The target was a BrnT family toxin from Methylocystaceae.

Target sequence: MDFEWDEAKRRANIRKHGVDFFDAAAIFENDIFELADDRDDYGEERWVAIGHVDGTVYRVVYTMRFDVIRIISAQRANRRDRERYYQEILSRRD

Starting minibinder sequence: LIAILAAIVAILKAIILIYDRLAESTKSPKDKKRYRAKQQKYFKKWLKVYGLKVDAEAIAAGRSPSSASGERRRIRKQ

Every structure and every statement about binding here comes from computational prediction, not from measurement.

The first candidate, L47K/R74I, came out behind the starting design, which remained the template. Binder Leu47, in helix 2, had packed against target Phe3 and Ala26, and Arg74, in the binder's loop, had formed a salt bridge with target Glu34. The candidate could not be placed reliably on the target. Putting a charge on a nonpolar patch and removing an ion pair were both plausible causes.

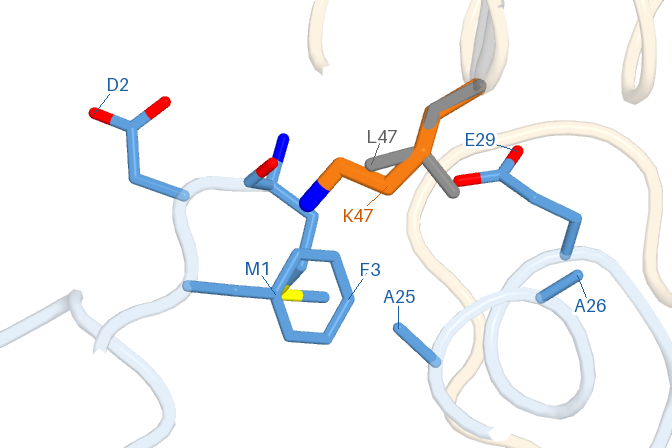
L47K overlaid on the earlier pose near target Phe3 and Ala26, with the old side chain gray, the new one orange and target residues blue. Only one of the repeated predictions is pictured each time, with dashes for its possible hydrogen bonds; some don't hold up in repeat predictions, and the text doesn't count them.

E71Q also came out behind in the prediction. Glu71, in the binder's loop, had only grazed target Arg92, yet the glutamine version had no dependable pose. So marginal a contact did little to explain the result.

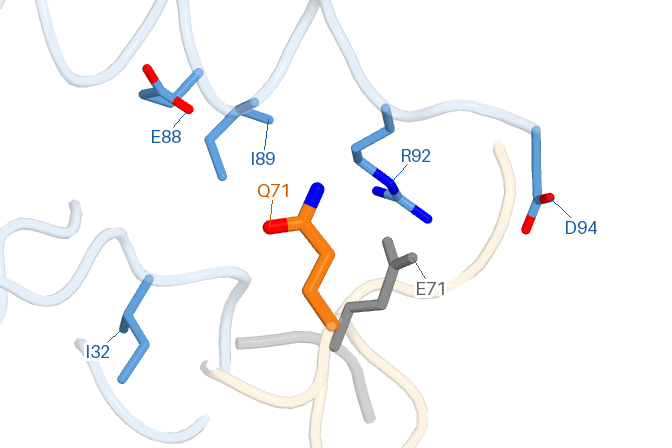
E71Q overlaid on the earlier pose near target Glu88 and Arg92.

R21I/E71Q came out ahead and became the template. Position 21, in binder helix 1, made no stable target contact as arginine or isoleucine, and Gln71 made none either. Since E71Q alone had fallen behind, R21I made the difference in this background, although the contacts did not show how.

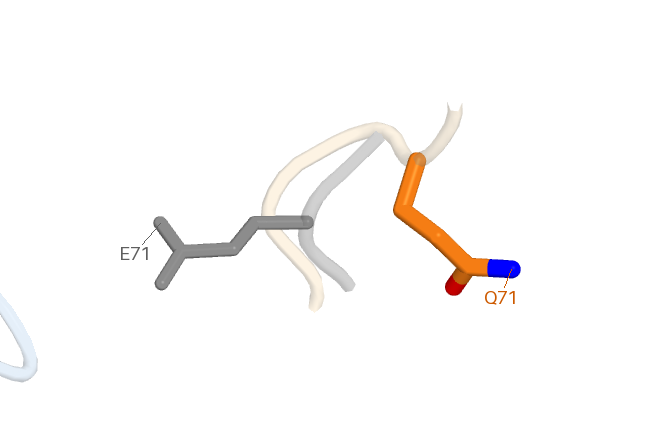
E71Q, with the old binder overlaid on the new pose and no target residue close enough to draw.

With K13R, the prediction put the candidate far ahead, and the mutation was carried forward. Lys13, in binder helix 1, had formed a salt bridge with target Asp23; arginine kept it and also reached target Asp20. The broad guanidinium group can span neighboring carboxylates, which probably suited this acidic spot. Elsewhere, binder Trp46 gained packing against target Phe22, while binder Tyr50 stopped packing against target Asp54.

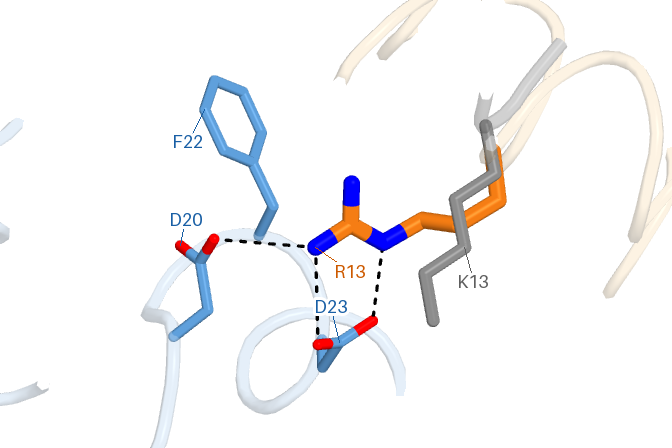
K13R with target Asp20, Phe22 and Asp23.

D20A/E24D came out far behind the template. In binder helix 1, Asp20 had paired with target Arg10 and Glu24 with target Arg11, though both lay near the like-charged target Glu7. No reliable pose remained. Removing one carboxylate and shortening the reach of the other may have undone the pairing with this basic patch, but the effects were not separated.

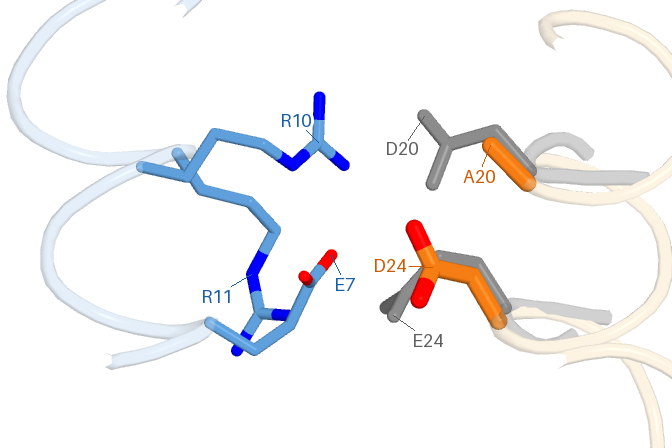
D20A/E24D with target Glu7, Arg10 and Arg11.

R73L left the candidate far behind in the prediction. Arg73, in the binder's loop, had made a backbone-to-backbone hydrogen bond with target Ile32, and the leucine version could not be positioned with confidence. Leucine has the same backbone groups, so that contact offered no direct explanation.

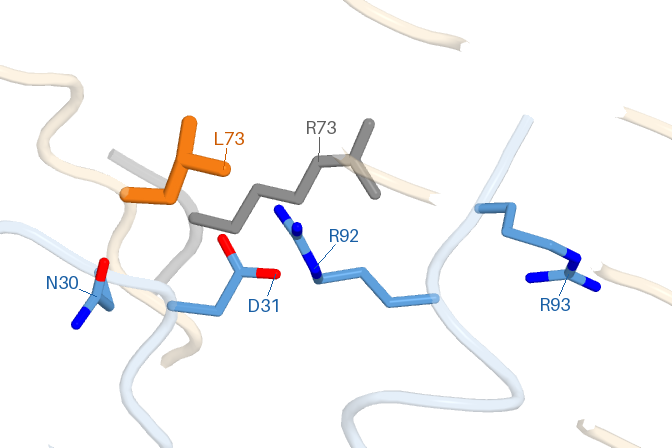
R73L with target Asn30, Asp31, Arg92 and Arg93.

R13W/I75V likewise came out far behind, with no trustworthy pose. Binder Arg13 had bridged target Asp20 and Asp23, while Ile75, in the binder's loop, had packed against target Phe33 and Glu88 and formed a backbone hydrogen bond with target Glu34. Tryptophan cannot form salt bridges, making position 13 a likely cause, although the smaller valine may have contributed.

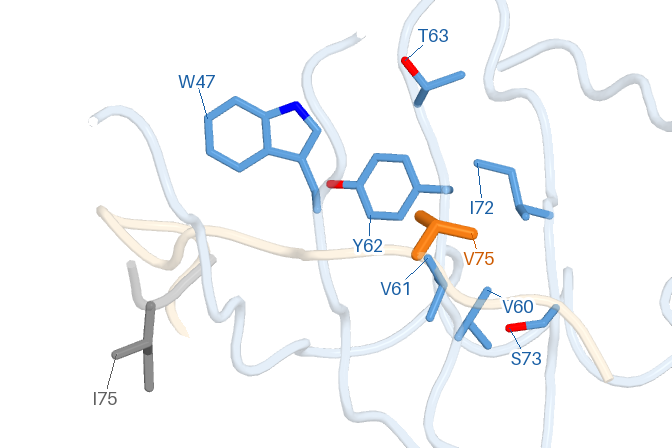
I75V overlaid on the earlier pose near target Trp47, Val60 and Tyr62.

For R36N/K77I, the prediction placed the candidate behind the template. Arg36, in binder helix 2, had packed and ion-paired with target Glu7, despite lying near target Arg10 and Arg11; the shorter, neutral asparagine made no lasting contact. In the binder's loop, Ile77 packed against target Leu35, whereas lysine had only brushed target Ala36. The lost salt bridge may have outweighed the new packing.

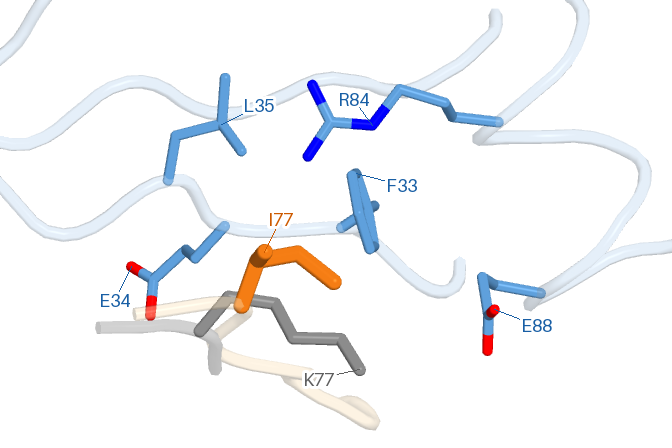
K77I with target Phe33, Glu34 and Leu35.

K45L came out ahead and was added to the template. Neither lysine nor leucine at this position in binder helix 2 touched the target consistently, so the contacts did not account for the gain. Leucine favors helices, and an effect on the binder's own fold was one possibility.

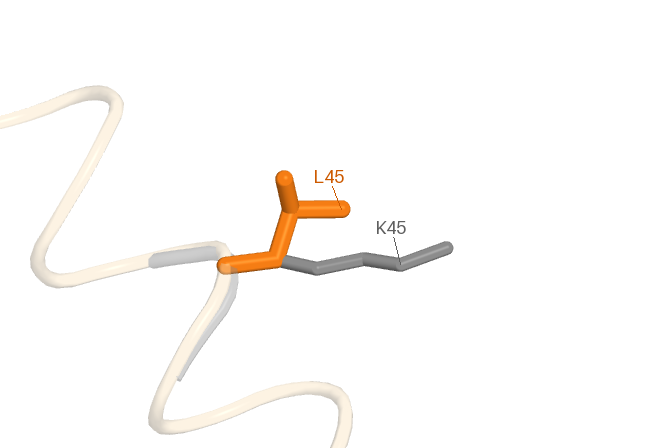
K45L, with no target residue close enough to draw.

L47R came out far behind in the prediction. The binder's leucine had rested on target Phe3 and Ala26, whereas arginine only skimmed target Met1. The pose shifted, and binder Arg74 and Ile75 lost their interactions with target Glu34. Together with the earlier candidate containing L47K, this suggested that the nonpolar patch accommodated a positive charge poorly.

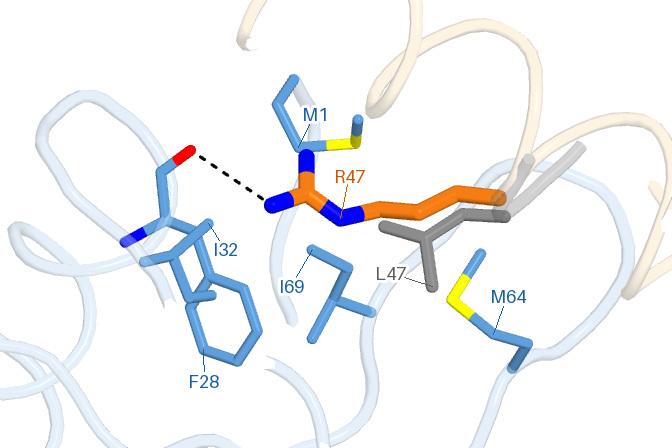
L47R, with the old binder overlaid on the new pose, near target Met1, Phe28 and Ile32.

E24L came out level with the template and was not kept. By this stage, binder Glu24 lay near target Glu7 without a salt bridge to target Arg11. Leucine removed the like-charge pairing and packed against that arginine, while binder Arg72 gained a hydrogen bond to the backbone of target Phe28. The absence of a net change suggested that position 24 did not need an acid.

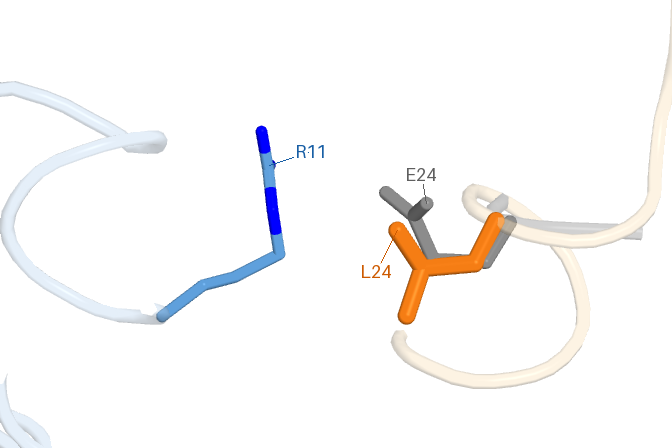
E24L with target Arg11.

I75K made no appreciable difference to the prediction, and the template stayed as it was. Binder Ile75 had packed against target Phe33, Glu88 and Arg92 and made the backbone hydrogen bond with target Glu34. Lysine gave up these contacts and brought its charge near target Arg92. The apparently unfavorable exchange was tolerated, suggesting that the interface depended little on this residue.

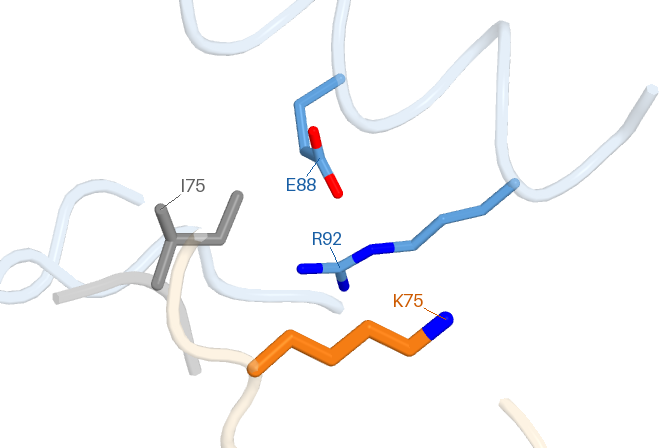
I75K, with the old binder overlaid on the new pose, near target Glu88 and Arg92.

R63M was also about even with the template and was set aside. Arg63, in the binder's loop, had packed against target Arg93, bringing like charges together; methionine had no persistent contact. The lost packing and the relieved repulsion may have cancelled, or both may have been minor.

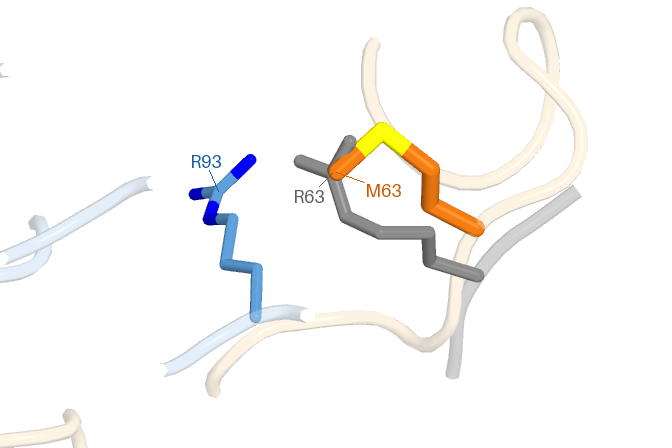
R63M with target Arg93.

F43Y/I75Q came out behind. Phe43, in binder helix 2, had sat against target Phe3, Trp5, Phe22 and Ala25. Tyrosine kept target Trp5 and Phe22 and hydrogen-bonded to the latter's backbone, but lost Phe3 and Ala25. Binder Trp46 also lost target Phe22 and Asp23, and binder Gln75 retained only a glancing contact with target Glu34. Because position 75 had tolerated lysine, a hydroxyl in the hydrophobic pocket was the likelier cause, though it was not tested alone.

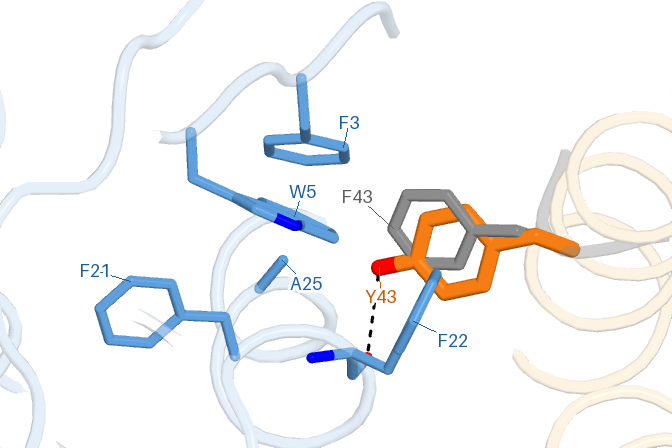
F43Y with target Phe3, Trp5, Phe22 and Ala25.

K41E/R73L finished level in the prediction and was not adopted. Position 41, in binder helix 2, had no regular target contact before or after. Binder Leu73 packed against target Arg92 as arginine had, without the like charge, while binder Arg74 lost its packing on target Glu34. Since R73L had fallen far behind on an earlier template, its effect appeared to depend on the rest of the sequence.

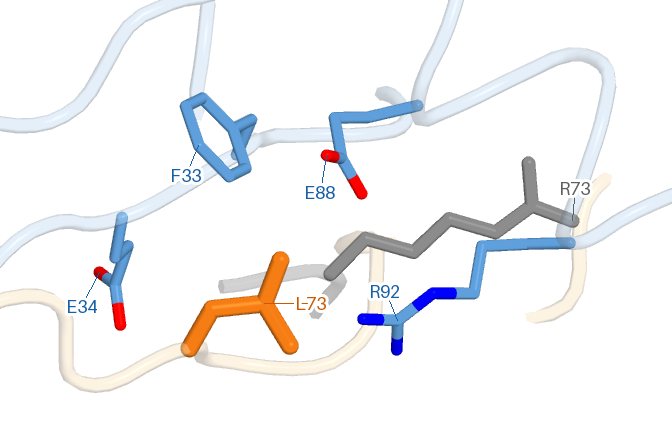
R73L, with the old binder overlaid on the new pose, near target Glu88 and Arg92.

Y50R put the candidate behind the template. Tyr50, in binder helix 2, had packed against target Ala26, Glu29 and Val53 and hydrogen-bonded to the backbone of target Asp54. Arginine kept only the Ala26 packing and formed a salt bridge with target Asp54, which binder Lys53 then lost. Binder Trp46 and Val54 also lost target Asp23 and Asn30, respectively, although binder Arg73 gained a backbone hydrogen bond to target Asp31. Aromatic packing had apparently been traded for an ion pair that a neighbor already supplied.

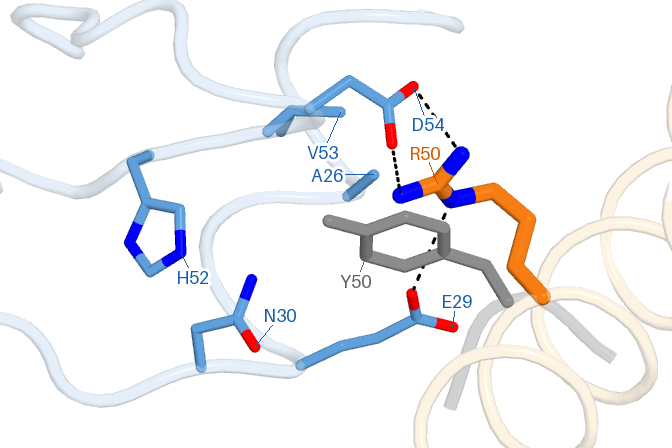
Y50R with target Ala26, Glu29, Val53 and Asp54.

R13D/I75L came out far behind, and its pose was uncertain. Aspartate replaced the binder arginine that had paired with target Asp20 and Asp23, presumably turning attraction into repulsion. Leucine was a conservative replacement for binder Ile75, which had packed around target Phe33, so the charge reversal was the more plausible cause.

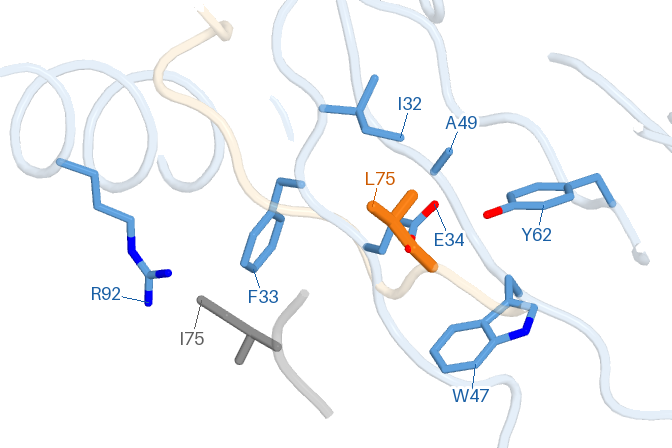
I75L overlaid on the earlier pose near target Phe33, Glu34 and Arg92.

With K53N, the candidate fell far behind in the prediction. Lys53, in binder helix 2, had formed a salt bridge with target Asp54, and asparagine made no sustained contact. Among smaller changes, binder Trp46 lost target Asp23, binder Leu47 gained target Ala25, and binder Glu57 no longer lay near target Asp54. This single mutation pointed to the value of a long, positively charged side chain here.

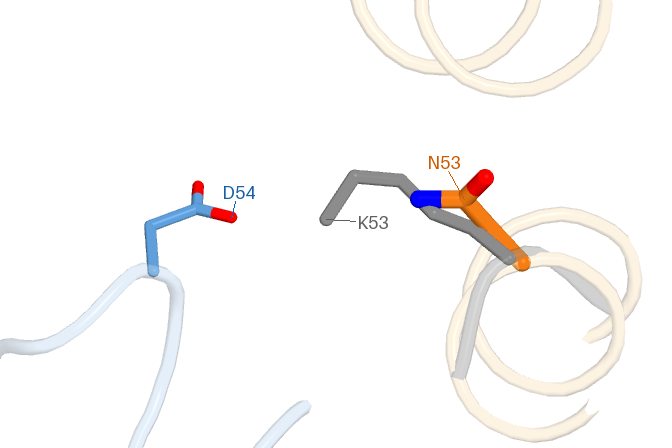
K53N with target Asp54.

R13K/D31N came out far behind the template. Binder Lys13 paired with target Asp23 but no longer with target Asp20, and position 31, in binder helix 2, had no steady contact in either form. Binder Trp46 lost target Phe22 and Asp23, while binder Tyr50 gained a hydrogen bond to target Asp54. The result mirrored K13R and supported arginine at position 13, although a contribution from D31N could not be excluded.

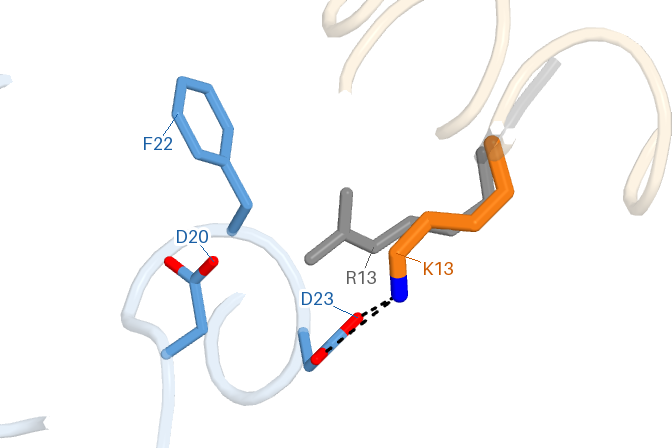
R13K with target Asp20, Phe22 and Asp23.

The best design carried K13R/R21I/K45L/E71Q. It came out far ahead of the starting design in the prediction, with a confidently modelled interface.

Final sequence: LIAILAAIVAILRAIILIYDILAESTKSPKDKKRYRAKQQKYFKLWLKVYGLKVDAEAIAAGRSPSSASGQRRRIRKQ

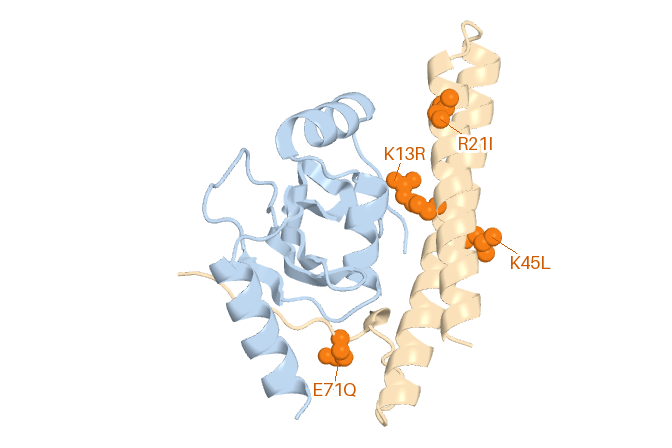
The final complex, with the target pale blue, the binder pale orange and side chains that differ from the start as orange spheres.

Overall, the predictions favored a hydrophobic center on binder helix 2, flanked by salt bridges. Binder Phe43 and Leu47 covered the nonpolar patch around target Phe3, Trp5, Phe22, Ala25 and Ala26, supported by binder Ile16 and Trp46, while binder Tyr50 extended the packing to target Val53. At the edges, the clearest preferences were for arginine at binder position 13, facing target Asp20 and Asp23, and lysine at position 53, facing target Asp54. Paired mutations gave weaker support for keeping binder Asp20 against target Arg10, binder Arg36 against target Glu7 and binder Arg74 against target Glu34. Binder positions 24, 63 and 75 each tolerated a change in chemistry. The predictions disfavored a positive charge at binder position 47, arginine in place of Tyr50, a short neutral residue at 53 and, less certainly, a hydroxyl at 43 or anything but arginine at 13.